# Shaping an antibody Fv against an ArsR family regulator

The binder covers a patch of helices, loops and strands on an ArsR family transcriptional regulator from Bacillota, a surface where tyrosines lie among acidic and basic side chains. All structures and binding outcomes here are computed predictions, untested by experiment.

Target sequence: MKMTKEYQEAMRKKAELLKAIAHPVRLCLTRKLYENGKCNVTYFTDCLETSQSNISQHLAKMRDLGVVDCEKEGQTVYYFIKDDSIKHIMSVLFDEKKER

Starting Fv: VH: EVQLQESGPSLVKPSQTLSLTCSVTGDSIKDVQWSWIRKFPGNKLEYMGYIQGDGDPYYHPSLKSRISITRDTSKNQYYLQLNSVTTEDTATYYCASWARGVWGAGTTVTVSS VL: DIVLTQSPATLSVTPGDSVSLSCRASQSISSDLHWYQQKSHESPRLLIKYASIRLSGIPSRFSGSGSGTDFTLSINSVETEDFGMYFCQQSHSFTYTFGGGTKLEIK

Numbering is sequential along each chain and follows no antibody scheme. Binder residues carry the prefix VH or VL, and residues without one belong to the target. Each variant is made from the running best and compared with it, and its swaps carry forward only if it takes over.

## VL R54->K and VL H92->F

VL R54 and VL H92 hydrogen-bond through their backbones to target K98 and K38, respectively. The predicted result is a large loss in binding relative to the running best. The variant cannot be placed reliably on the target, so contacts offer no explanation.

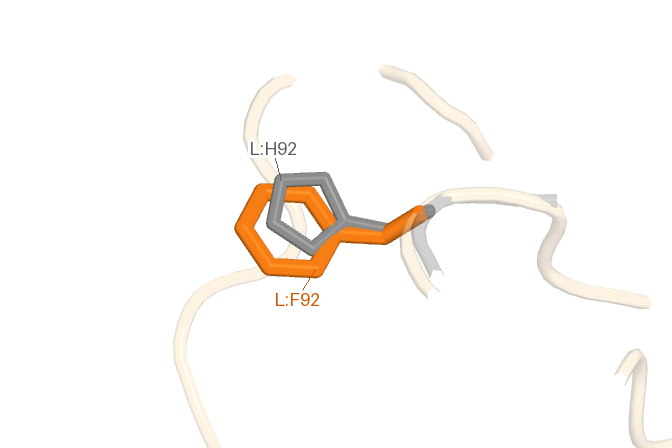
VL H92->F is overlaid on the earlier pose, old side chain gray and new orange, with no target residue (blue in other close-ups) near enough to draw. Only one of the repeated predictions is pictured each time, with dashes for its possible hydrogen bonds; the text goes by what most predictions agree on, which may be fewer bonds.

## VH V32->A, VH A99->I and VL F94->H

VH V32 grazes target N36, VH A99 rests on E35, and VL F94 lies against K38, E71, E73 and Y78. With these swaps, the binder is predicted to bind better, and it becomes the running best. The VH contacts persist, while VL H94 packs against just K38 and Y78. Histidine may suit these charged surroundings, but no swap can be credited alone.

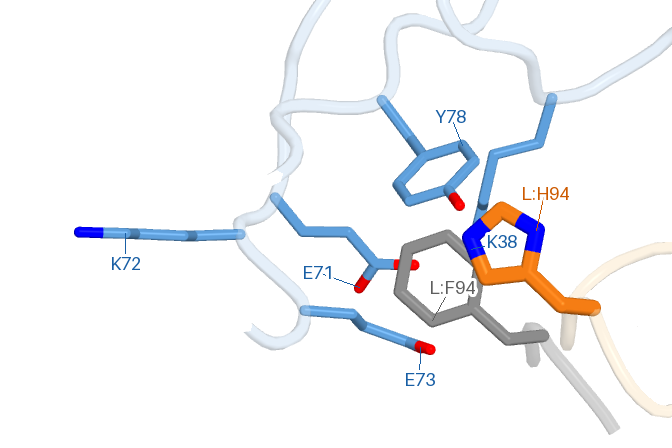
VL F94->H is shown with target K38, E71, K72, E73 and Y78.

## VL S31->D

VL S31, in CDR-L1, hydrogen-bonds to target D84 and K87. The expected effect of aspartate is much weaker binding. No dependable pose emerges, but a larger, acidic side chain probably fits poorly beside the negative charge of D84.

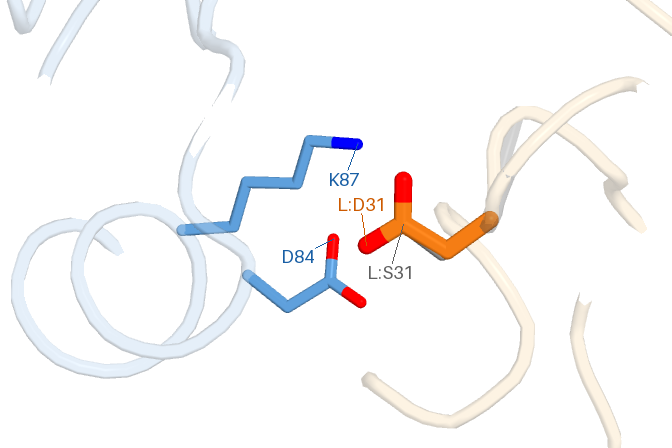
VL S31->D is overlaid on the earlier pose beside target D84 and K87.

## VH I99->A

This swap restores the original CDR-H3 alanine where VH I99 leans on target E35. The predicted result is a gain in binding, and the swap is kept. Alanine still reaches E35, suggesting that isoleucine's extra hydrophobic bulk is unhelpful beside this acid.

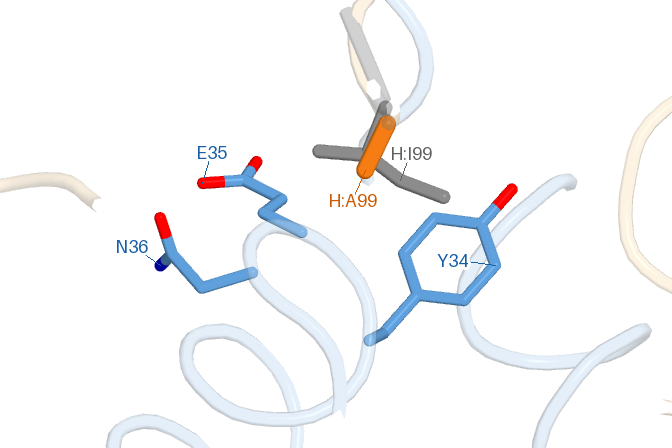
VH I99->A is shown with target Y34, E35 and N36.

## VH G53->L and VL H92->E

VH G53 brushes target Y43, and the VL H92 backbone bonds to K38. With both swaps in place, the binder is predicted to bind far worse. It has no reliable pose. Leucine might crowd CDR-H2, or VL H92 might matter, since both variants replacing it fare badly.

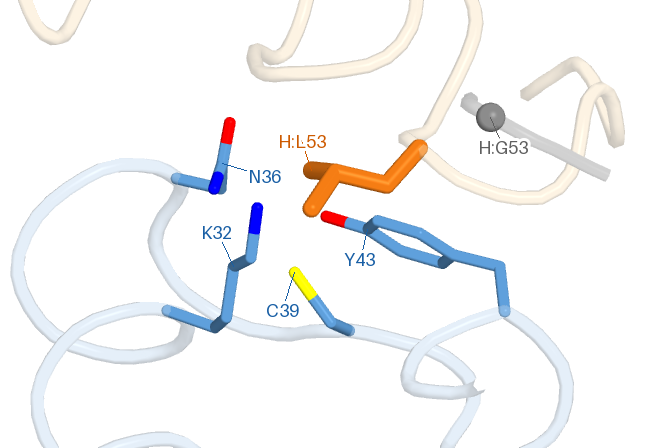
VH G53->L is overlaid on the earlier pose near target K32, N36, C39 and Y43.

## VH A32->V and VL D32->N

VH A32 only skims target N36, while VL D32 forms a salt bridge with K87. The expected effect is stronger binding, and both swaps carry forward. VL N32 holds K87 by a hydrogen bond, and the restored valine lightly touches E35, N36 and Y43. VH Q52 gains a bond to the N36 backbone, as does VH Y58 to Y78. The Fv may sit better overall, though either swap could be responsible.

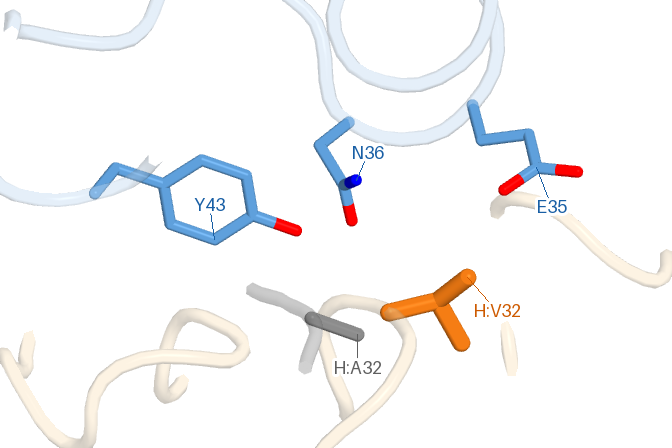
VH A32->V is shown with target E35, N36 and Y43.

## VH Q33->R

VH Q33, in CDR-H1, hydrogen-bonds with target N36, involving the backbone of each residue. The predicted result is a loss relative to the running best. Arginine keeps these bonds and reaches the K38 backbone, but the bonds from VH Q52 to N36 and VH Y58 to Y78 disappear. The longer side chain seems to gain contact at its neighbors' expense.

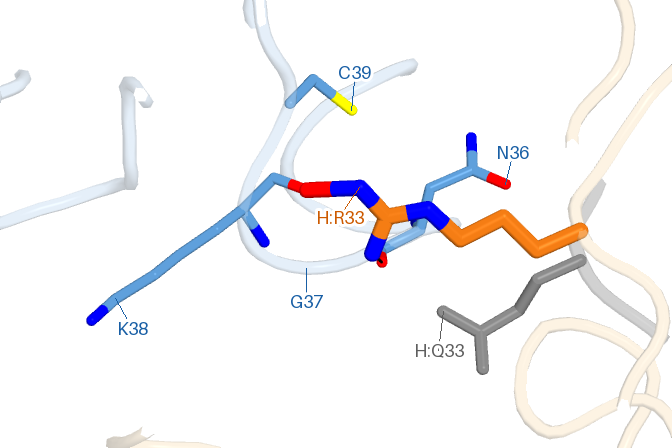
VH Q33->R is shown with target N36, G37, K38 and C39.

## VH D54->N and VH W98->Y

VH D54 rests on target Y43, and VH W98 covers E35, N36 and G37. With these swaps, the binder is predicted to bind better and becomes the running best. VH N54 keeps Y43 and hydrogen-bonds to D46, while VH Y98 retains E35 and N36. VH D31 now meets C47, and VH R100 loses a salt bridge to E35. Removing a negative charge near D46 plausibly helps, although the tyrosine may also contribute.

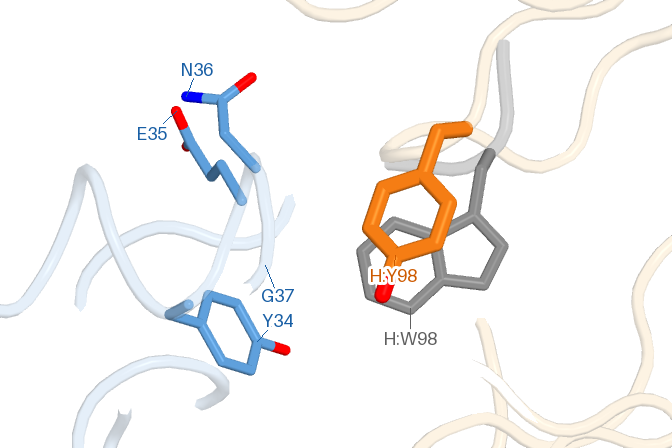
VH W98->Y is shown with target Y34, E35, N36 and G37.

## VL N32->E and VL Y50->A

VL N32 bonds to target K87, while VL Y50 lies against Y34 and K87 and bonds to the Y34 backbone. The expected effect is much weaker binding. The pose becomes uncertain. Losing the ring probably removes useful packing, but the longer, charged glutamate may share the blame.

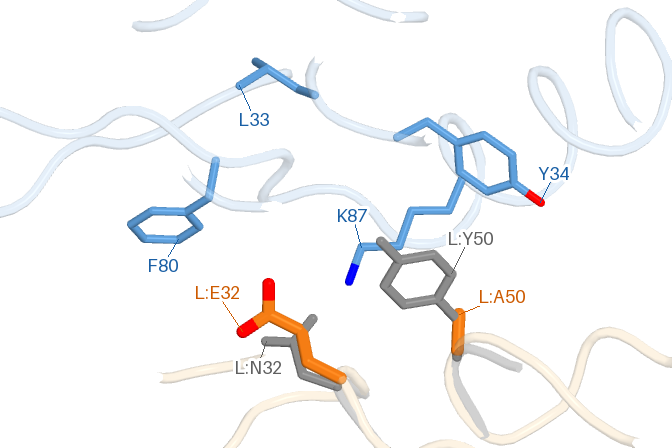
VL Y50->A and VL N32->E are shown with target L33, Y34, F80 and K87.

## VH Y58->H and VL S31->Y

VH Y58 packs against and bonds to target Y78, and VL S31 bonds to D84 and K87. The predicted result is a large loss in binding. The new rings touch Y78 and D84, respectively, without those hydrogen bonds, and VH D31 comes close to the like-charged D46. Packing alone appears a poor substitute for the polar contacts.

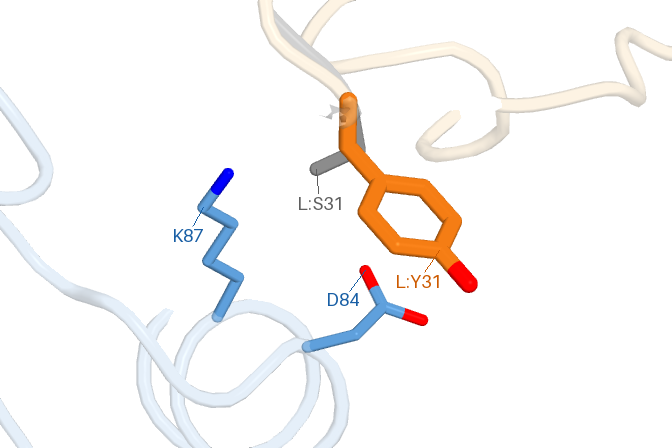
VL S31->Y is shown with target D84 and K87.

## VH R100->F

VH R100, in CDR-H3, forms a salt bridge with target E96. With phenylalanine there, the binder is predicted to bind far worse. The ring finds no lasting partner, and VH D31, VH Q52 and VH Y58 also lose contacts. The charge pair probably helps hold VH in position.

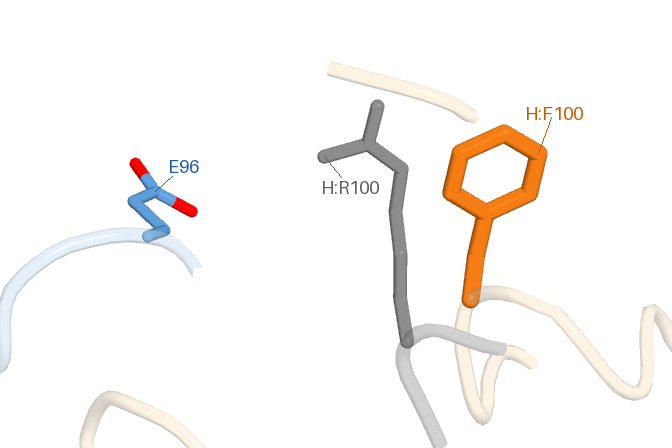
VH R100->F is shown with target E96.

## VH Q52->M and VL Y96->W

VH Q52 bonds to the target N36 backbone and rests on Y43, whereas VL Y96 has no consistent target contact. The expected effect is much weaker binding. Methionine packs against N36 and Y43 without the bond, tryptophan grazes N36, and VH Y58 lets go of Y78. Either the missing amide or the larger ring could unsettle the fit.

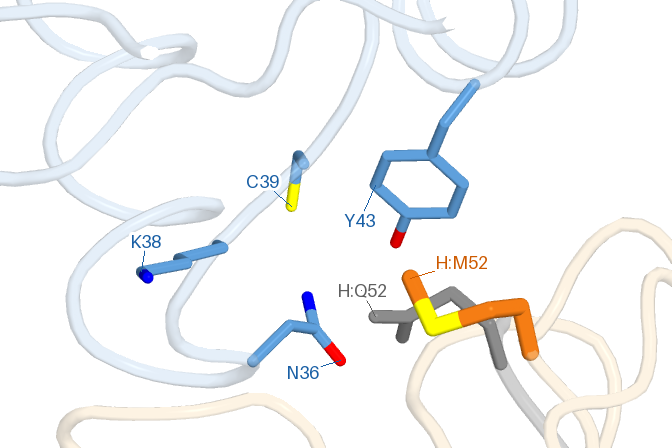
VH Q52->M is shown with target N36, K38, C39 and Y43.

## VH D31->E and VH Y98->L

VH D31 touches target C47 and bonds through its backbone to Y43, while VH Y98 covers E35 and N36. The predicted result is a large loss in binding. Glutamate gains a salt bridge to target K32, but leucine makes no stable contact and VH Y58 leaves Y78. The lost aromatic packing may outweigh the new charge pair.

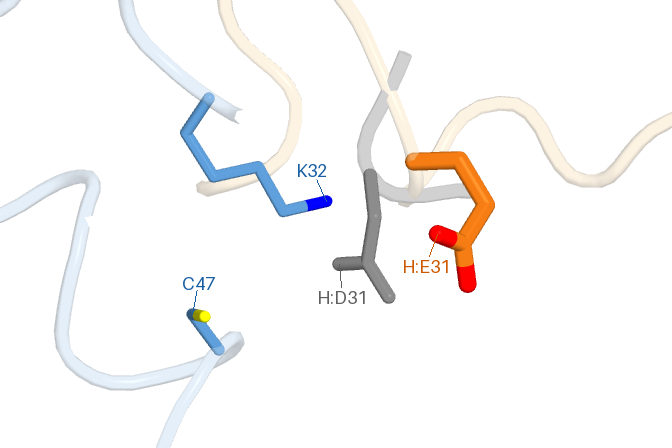
VH D31->E is shown with target K32 and C47.

## VH D31->E, VH Q52->A and VH A99->T

VH D31 contacts target Y43 and C47, VH Q52 contacts N36 and Y43, and VH A99 rests on E35. With these swaps, the binder is predicted to bind worse. Threonine adds a bond to the E35 backbone, but VH E31 and VH A52 scarcely reach the target, and VH Y98 loses its packing. The added bond apparently cannot compensate.

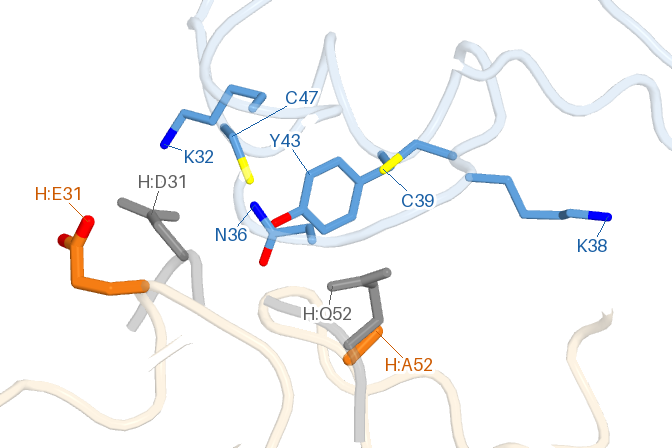
VH D31->E and VH Q52->A are shown with target K32, N36, K38, C39, Y43 and C47.

## VL S31->N and VL K49->H

VL S31 bonds to target D84 and K87, and the framework residue VL K49 contacts Y34 and forms a salt bridge with D95. The expected effect is much weaker binding. Asparagine bonds to K87 but only packs against D84, while histidine keeps Y34 and loses D95. Looser pairing with either acid could explain the decline.

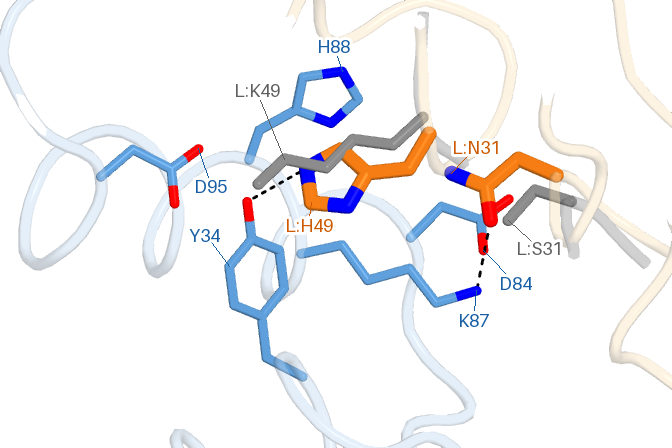
VL S31->N and VL K49->H are shown with target Y34, D84, K87, H88 and D95.

## VH R100->K and VL Y50->H

VH R100 pairs with target E96, while VL Y50 packs against Y34 and K87 and bonds to the Y34 backbone. The predicted result is a large loss in binding. Lysine preserves the salt bridge, and histidine keeps the packing but not the bond. This points tentatively to tyrosine's longer reach, although lysine may also be an imperfect stand-in for arginine.

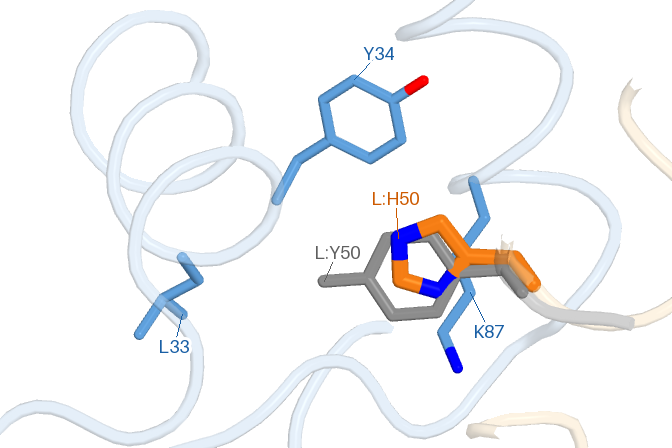
VL Y50->H is shown with target L33, Y34 and K87.

## VH N54->G

VH N54, in CDR-H2, lies against target Y43 and D46 and bonds to the latter. With glycine there, the binder is predicted to bind worse. Glycine merely brushes Y43, and nearby VH contacts lapse. The amide side chain probably contributes directly, and glycine may also loosen the loop.

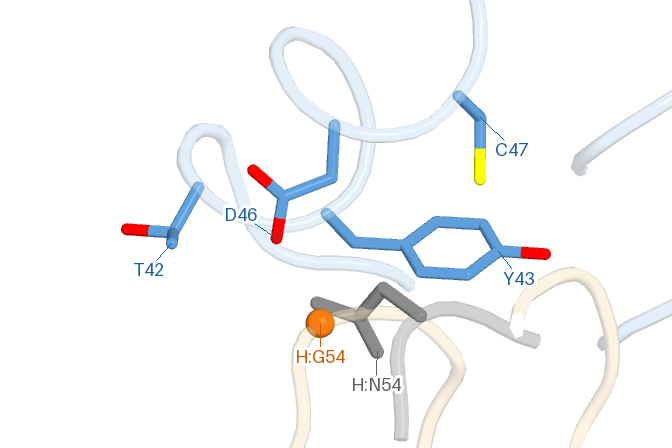
VH N54->G is shown with target T42, Y43, D46 and C47.

## VL S31->E and VL S52->L

VL S31 bonds to target D84 and K87, and VL S52 to H88. The expected effect is much weaker binding. Glutamate bonds to H88 but sits close to D84, while leucine only packs against H88. Charge repulsion and the lost serine bonds are both plausible causes.

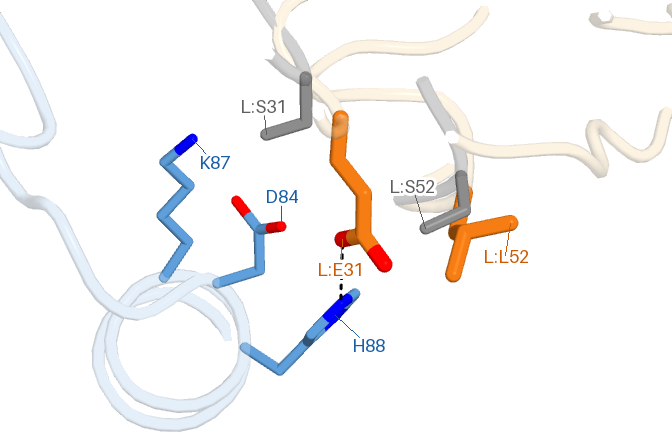
VL S31->E and VL S52->L are shown with target D84, K87 and H88.

## The final design

The overall best is the variant that introduces VH D54->N and VH W98->Y, and it also carries VL D32->N and VL F94->H. VH V32 and VH A99 are back as they began. Its predicted binding is far better than that of the starting Fv.

Final Fv: VH: EVQLQESGPSLVKPSQTLSLTCSVTGDSIKDVQWSWIRKFPGNKLEYMGYIQGNGDPYYHPSLKSRISITRDTSKNQYYLQLNSVTTEDTATYYCASYARGVWGAGTTVTVSS VL: DIVLTQSPATLSVTPGDSVSLSCRASQSISSNLHWYQQKSHESPRLLIKYASIRLSGIPSRFSGSGSGTDFTLSINSVETEDFGMYFCQQSHSHTYTFGGGTKLEIK

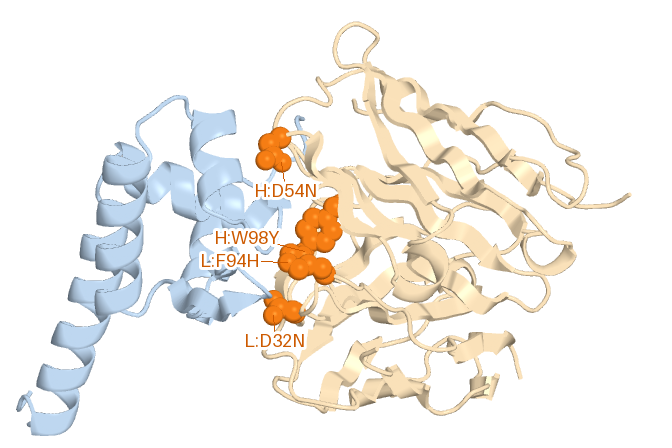
The final complex shows the target in pale blue and the binder in pale orange, with side chains that differ from the start as orange spheres.

## What this target wants from a binder

The predictions favor neutral hydrogen-bonding side chains across much of this charged surface. Amides serve at VH Q33 and VH Q52 against target N36, at VH N54 against D46, and at VL N32 against K87. Small hydroxyl groups fit at VL S31, by D84 and K87, and at VL S52, by H88.

The favored rings are polar too: VL Y50 on Y34 and K87, VH Y58 on Y78, VH Y98 on E35 and N36, and VL H94, which in the final model touches K38 and Y78 and bonds to E73. Positive charge is favored at VH R100 and VL K49, opposite E96 and D95.

Single swaps argue most directly against an acid at VL 31, extra bulk at VH 33 or VH 99, glycine at VH 54 and a hydrophobic ring at VH 100. The other preferences rest on combined swaps and are less certain. Throughout, the predictions disfavor gaining a new contact at the cost of the surrounding network.